# Side-chain changes in a minibinder against a cyanobacterial aldolase

Target, an aldolase from Cyanobacteriota: MIASLQQQPLLVVVRPDERDLAGQAGSGSLLDQLRLLQDSGLVHVEVAWRDHPLWSPFIRRLREACPQLLVGAASVVQREALAELADLDLRYAMSPCWDPILLDQARRQGILLVPGVFSPTEVMQAIRCGCRLVKLFPAATLGCRYWSRLLVPLGERPAVIAAGGLAVSDLEQWLSAGHDAVALGRRVIGPDGVDEHLLRWLQASPMERRCHPTG

Starting minibinder, 63 residues: DLDFEDYFDEDVDPDDPEDLIFFLMRLEASYASGDLGLSEEEYQEVYNQARVKFIEVYEEKYG

A model of the two together, with the target as the first chain:
Amino acid sequence: MIASLQQQPLLVVVRPDERDLAGQAGSGSLLDQLRLLQDSGLVHVEVAWRDHPLWSPFIRRLREACPQLLVGAASVVQREALAELADLDLRYAMSPCWDPILLDQARRQGILLVPGVFSPTEVMQAIRCGCRLVKLFPAATLGCRYWSRLLVPLGERPAVIAAGGLAVSDLEQWLSAGHDAVALGRRVIGPDGVDEHLLRWLQASPMERRCHPTG
Amino acid sequence: DLDFEDYFDEDVDPDDPEDLIFFLMRLEASYASGDLGLSEEEYQEVYNQARVKFIEVYEEKYG
């Protein structure tokens, strides 16, 4: 997980609705959009977990259609979610909050569970429990300077994924500010299709990405 | 069993991300003061539900 984020510091987060889970076919479907992103070079996708009988079947269809994506789950807050992830052999997941019981269970199941953090207390708790990667949410509201200013008293800090309210145009600023990755959601993938700026970013060389052509 | 919306004070709009973040802050403070009467596990369940809702509402509004 951390090594793949060093190669591509980006995740796309999707929240499948009832029609997505039911397998609605056709141009512009969520699976078609994710296939387009894979074909453009996307590596990391988080799929929001739901307590829904068609969630696991959706994940299986996604992995069949998009075998190059590293698929993980988002919004994992229940033990039942972790059991479902283990059955699917998913290797990483995101929790919106700090929960040491879930973190310990995920570790025993060989799942990297990334806790969501906001406050200095949540960050310190994640460090104490040995987490090497955290998700900072809501990043846009906190601002790109928040993370660097938060940690002076805490010493060594985990790798961080900035998430919430960000767009492709934010990638250069946030990565330059010391975030190890950025997660993008509804601003880049939704009913109106995939953001073309994301497609261009994915297709650019690593040197072009460091220069971050806007646009 | 536990439903985080049962802990809303008056005037919390469950579709407003600003109301939800203030609710999360007040929930944490109420637990720390002992006002909720919840075990640590029960508190964590309520907080997790609210945090999931907050993220969904935030992403709906802001991306």

The target site consisted largely of loops. It combined nonpolar surface, including P96, C97, F118, F137 and P138, with polar T141, acidic E122, and basic R15 and R186. The binder faced it mainly through helix 2. All structures and binding effects described here were computed predictions, not measurements. Each step was made on, and compared with, the best design so far, called the reference.

## Step 1: Y58->I and E60->R

In helix 2, Y58 lay against the target's F137, P138, T141 and G164 and hydrogen-bonded to T141, while E60 formed a salt bridge with target R186. Changing them to isoleucine and arginine seemed to hurt predicted binding. The variant could not be placed reliably, but isoleucine lacks the aromatic ring, and arginine may have repelled R186.

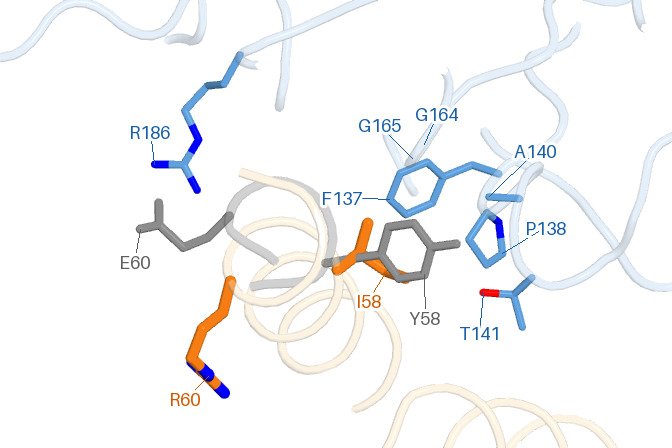
Y58->I and E60->R near target F137, T141 and R186, with old side chains gray, new ones orange and target residues blue. These views use one predicted model apiece and draw its polar contacts as dashes; only those that persist from model to model count as bonds in the text.

## Step 2: N48->F and Y58->Q

Phenylalanine replaced N48, which touched target V77 and C97, and glutamine replaced Y58. With these changes, the reference was expected to remain the better binder. The new contacts were uncertain. Glutamine can hydrogen-bond, but probably could not cover F137 and P138 as a ring did.

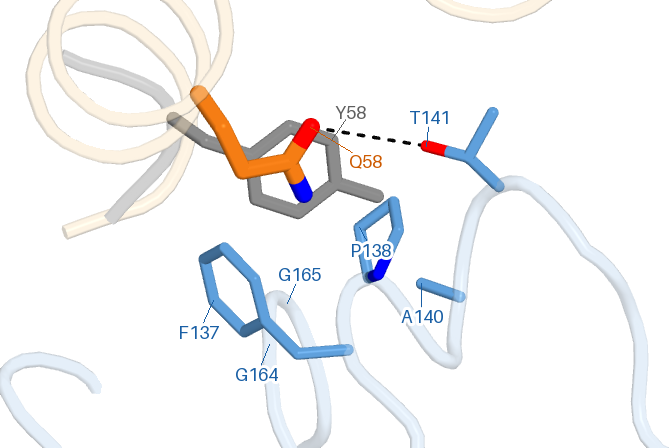
Y58->Q beside target F137, P138 and T141.

## Step 3: E41->K and E59->K

Lysines replaced E41, which had no steady target contact, and E59, which paired with target R15 and touched F137. As a result, predicted affinity decreased. No dependable pose emerged, although a positive charge beside R15 was a plausible liability.

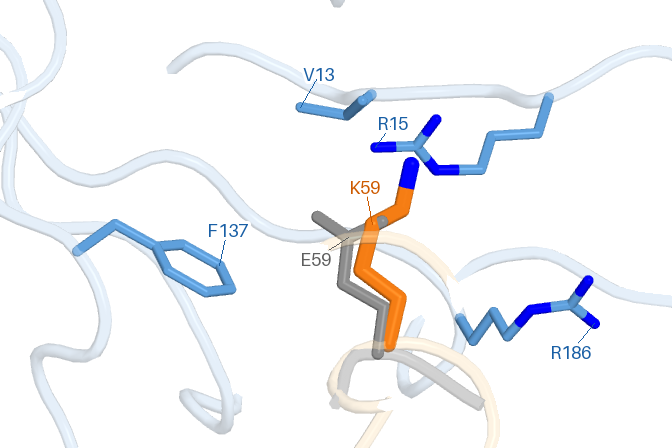
E59->K near target R15 and F137, with the variant laid onto the reference pose.

## Step 4: R51->Y and F54->L

Binder R51 rested on target P96 and C97, hydrogen-bonded to the P96 backbone and formed a salt bridge with E122. Binder F54 covered target F137 and P138. Benchmarked against the reference, the variant with tyrosine and leucine ranked about equally for predicted binding and was not kept. Its placement was unresolved. Either both changes were tolerated or one offset the other.

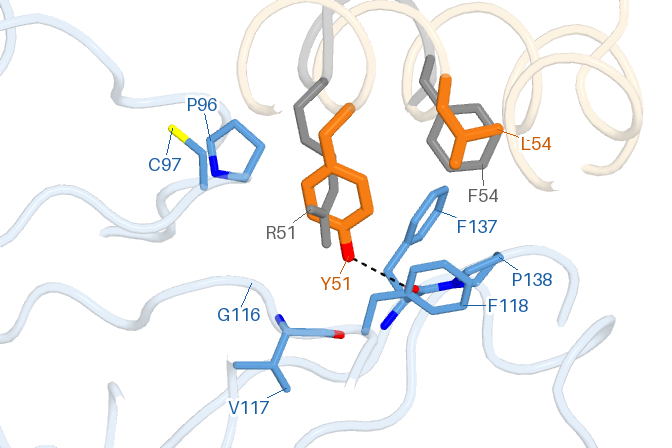
R51->Y and F54->L near target P96, C97, F137 and P138.

## Step 5: Y58->F and E60->H

Phenylalanine kept the ring of Y58 beside target T141 but removed its hydroxyl, and histidine replaced E60, the partner of target R186. The changes seemed to weaken modelled binding. The geometry was uncertain, and the missing hydroxyl, the missing charge or both could have been responsible.

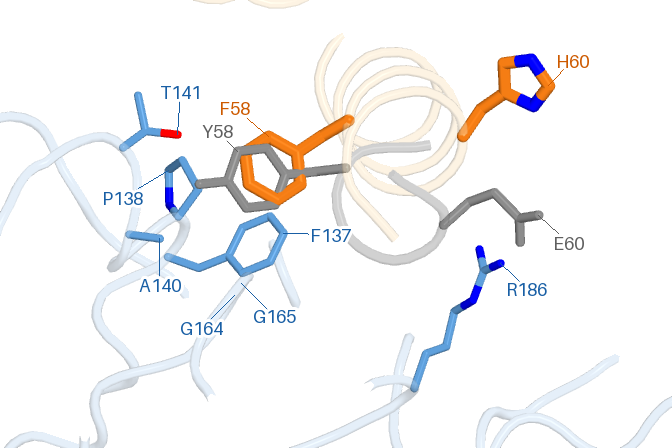
Y58->F and E60->H near target P138, T141 and R186.

## Step 6: Q44->W and G63->V

Tryptophan replaced Q44, which grazed target C97, W98 and D99. Valine replaced the terminal G63, whose backbone hydrogen-bonded to that of target G165. If adopted, the pair was predicted to bind less well than the reference. No trustworthy pose was obtained, but a branched side chain may have hindered the close backbone approach that glycine allows.

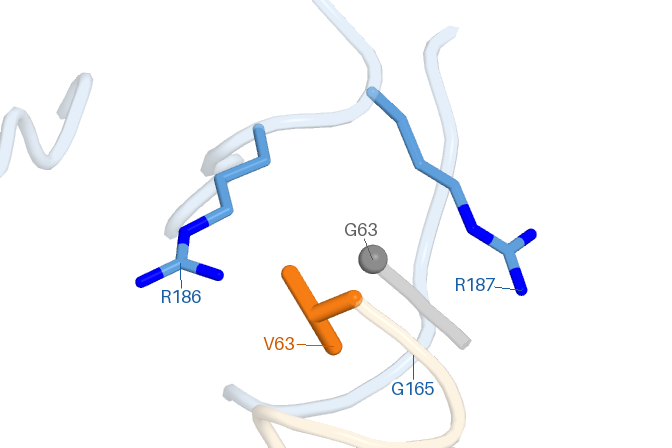
G63->V beside target G165, R186 and R187.

## Step 7: E56->A and Y58->K

Alanine replaced E56, which lacked a stable target partner, and lysine replaced the Y58 ring on target F137 and P138. Computed affinity fell as a result. Although the contacts were unresolved, a flexible, charged chain seemed a poor substitute on this largely nonpolar patch.

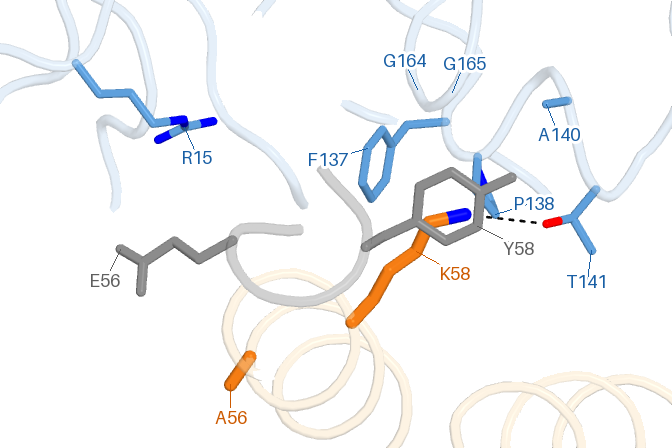
E56->A and Y58->K near target R15, F137 and T141.

## Step 8: R51->Y and E56->K

Tyrosine again replaced R51, the partner of target P96 and E122, now alongside lysine at the unengaged binder position 56. Against the reference, this variant ranked lower for predicted binding. It had no reliable pose. The contrast with step 4 suggested that F54->L had compensated there, or that K56 carried its own cost.

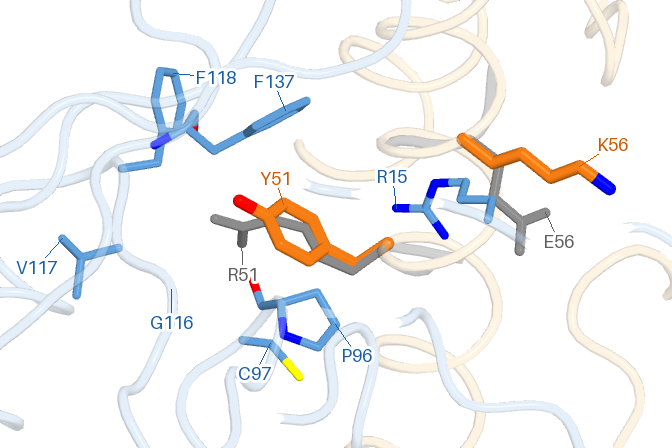
R51->Y and E56->K near target R15, P96 and C97, overlaid on the reference pose.

## Step 9: I55->A and Y58->R

Alanine replaced I55, which sat against target P96 and F137, and arginine replaced Y58 beside target T141. These changes appeared to harm predicted binding. The binder's position was uncertain, but both plausibly reduced nonpolar contact around F137.

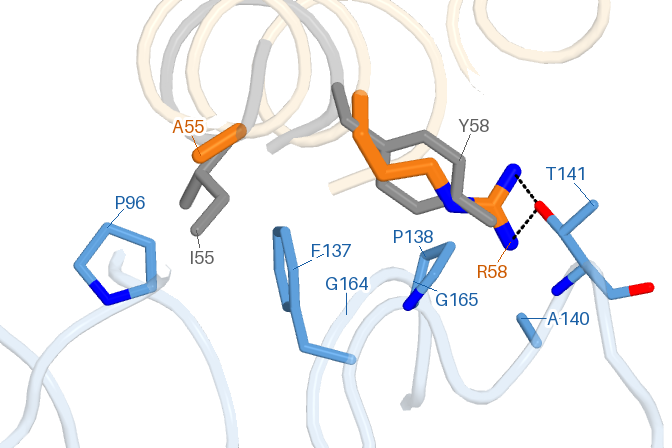
I55->A and Y58->R near target P96, F137 and T141.

## Step 10: R51->I and E59->Y

Isoleucine and tyrosine replaced the binder residues that formed salt bridges with target E122 and R15, respectively. With both in place, the reference was expected to stay ahead. No new contacts could be assigned. Isoleucine cannot reproduce arginine's polar bonds, a possible cause that could not be separated from the tyrosine's effect.

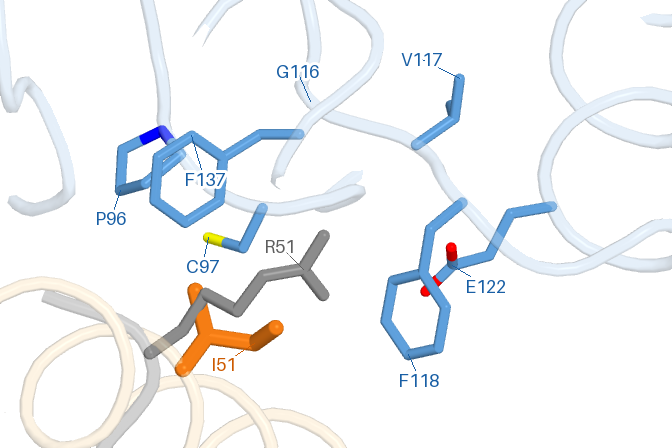
R51->I beside target P96, C97 and E122.

## Step 11: N48->F and E60->W

Large aromatics replaced N48, next to target V77 and C97, and E60, opposite target R186. Modelled affinity consequently decreased. Without a firm pose, crowding near C97 and loss of the salt bridge remained conjectures.

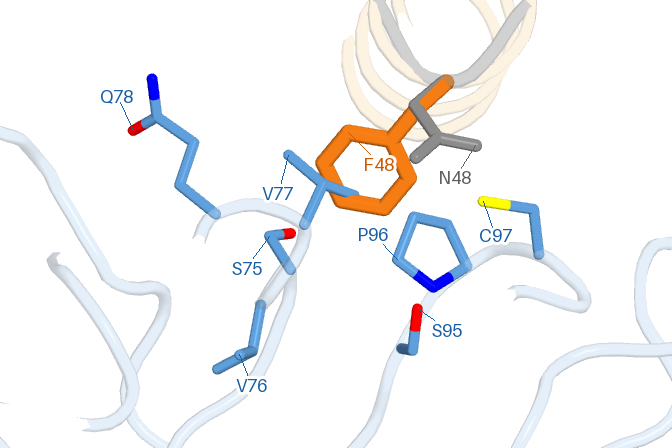
N48->F near target V77 and C97, superimposed on the reference pose.

## Step 12: Q44->K and E59->K

Lysines replaced Q44, in slight contact around target W98, and E59, paired with target R15. Compared with the reference, the variant ranked lower for computed binding. Its contacts were uncertain, but agreement with step 3 suggested that lysine was poorly suited to facing R15.

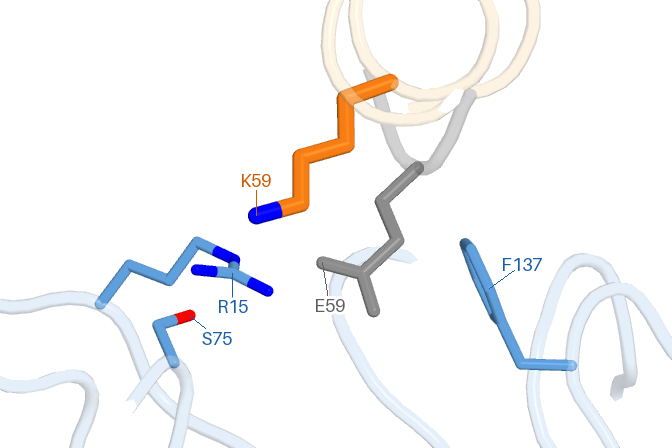
E59->K near target R15, S75 and F137.

## Step 13: I55->W and Y62->N

Tryptophan replaced I55 on target P96 and F137, and asparagine replaced Y62, which only brushed target G165 and R187. The changes seemed to impair predicted binding, leaving the starting design as the reference. No settled pose was found; tryptophan may have been too bulky here.

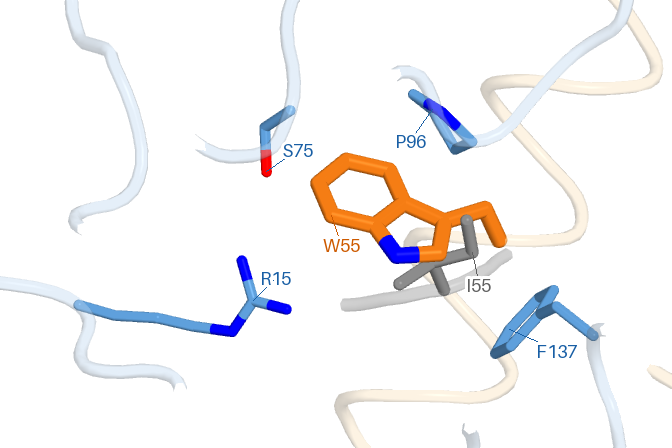
I55->W near target R15, P96 and F137.

## Step 14: Y47->K and F54->L

Lysine replaced Y47, which leaned on target C97, and leucine replaced F54 over target F137 and P138. With these changes, the variant was predicted to outperform the reference by a wide margin, and it became the new reference.

K47 formed a salt bridge with target E122, and L54 retained contact with F137. In helix 1, binder E28 gained hydrogen bonds to target S119 and T121, while in helix 2 E59 lost its contact with F137. The added charge pair and the smaller leucine may have let both helices settle better. F54->L had brought no net gain in step 4, but neither change was tested alone.

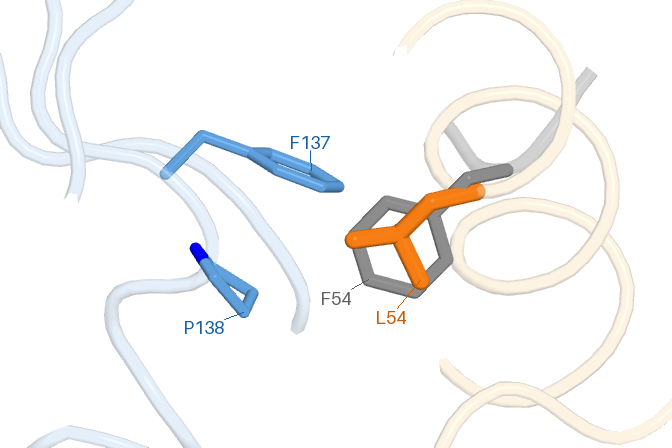
F54->L beside target F137 and P138.

## Step 15: E28->R and I55->A

Arginine replaced E28, now bonded to target S119 and T121, and alanine replaced I55 on target P96 and F137. As a result, predicted affinity dropped sharply, and both changes were discarded.

R28 scarcely reached T121. A55 still touched F137 but no longer P96, and binder R51 gained a hydrogen bond to the F137 backbone. Losing a carboxylate well suited to serine and threonine hydroxyls was a likely cost, perhaps compounded by alanine's thinner packing.

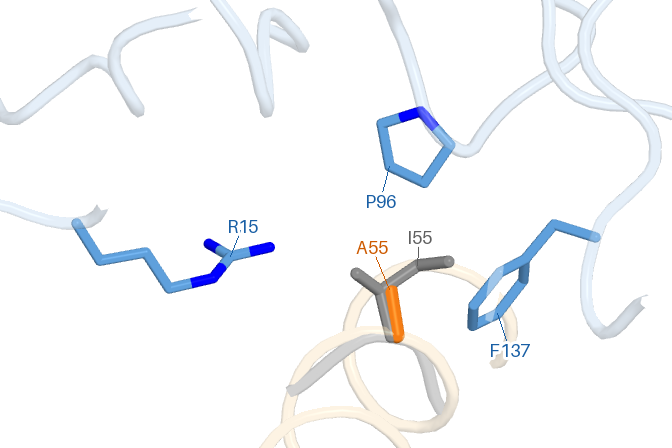
I55->A near target R15, P96 and F137.

## Step 16: I55->V and E59->W

Valine shortened I55, which touched target P96 and F137, and tryptophan replaced E59, the salt-bridge partner of target R15. Benchmarked against the reference, the variant ranked higher for predicted binding, and both changes were carried forward.

V55 kept only F137. W59 spread across target V13, R15, G185 and R186, and the backbones of binder W59 and E60 hydrogen-bonded to R186. Binder Q44 gained a hydrogen bond to the target's W98 backbone, although binder E28 came close to the like-charged target E122. The broad indole probably more than repaid the lost salt bridge, and valine may have made room for it.

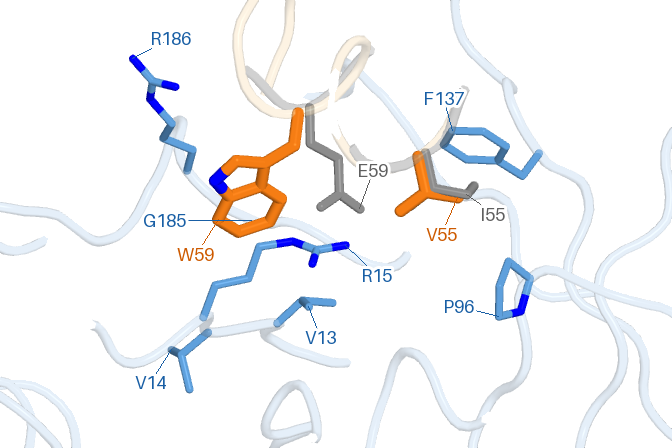
I55->V and E59->W near target V13, R15, F137 and R186.

## Step 17: Q44->V and V55->H

Valine replaced Q44, which touched target W98 and bonded to its backbone, and histidine replaced V55 on target F137. The changes seemed to do little to predicted binding and were not kept.

V44 made only glancing contact with W98, H55 reached both P96 and F137, and binder I21 lost its contact with target F118. Gains and losses may have cancelled.

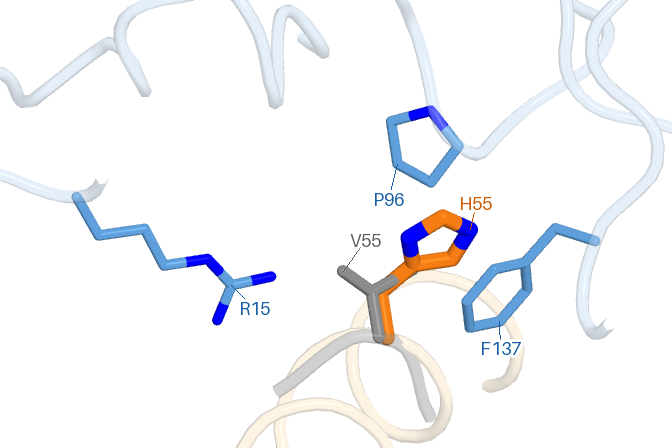
V55->H near target R15, P96 and F137.

## The resulting design and its interface

The best design, from step 16: DLDFEDYFDEDVDPDDPEDLIFFLMRLEASYASGDLGLSEEEYQEVKNQARVKLVEVYWEKYG

It carried Y47->K, F54->L, I55->V and E59->W, ranked far above the start for predicted binding, and had a confidently modelled interface.

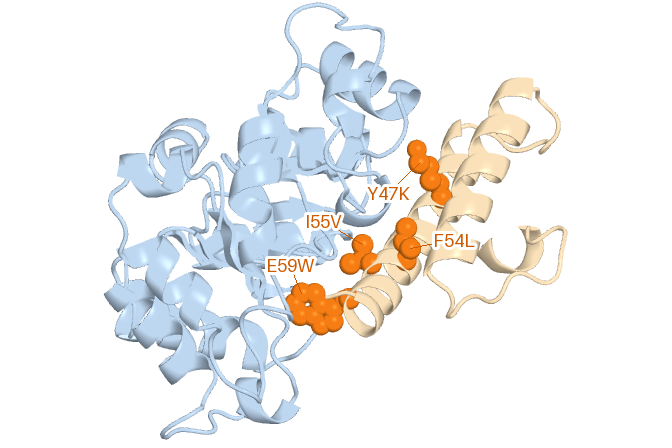
The final complex, with the target pale blue, the binder pale orange and side chains differing from the start as orange spheres.

Because changes came in pairs, preferences at single positions remained inferences. The predictions favored nonpolar cover, with binder I21 and M25 on target F118, L54 and V55 on target F137, and W59 across target V13 and R15. They also favored tyrosine at 58, whose ring and hydroxyl suited target P138 and T141. The preferred polar groups were positive K47 and R51 facing target E122, and acidic E28 facing target S119 and T121, with N48, E60 and G63 retained.

The predictions argued against replacing Y58, and against arginine at binder position 28 or 60, lysine at 59, phenylalanine at 48, and either alanine or tryptophan at 55, where medium-sized side chains fared best.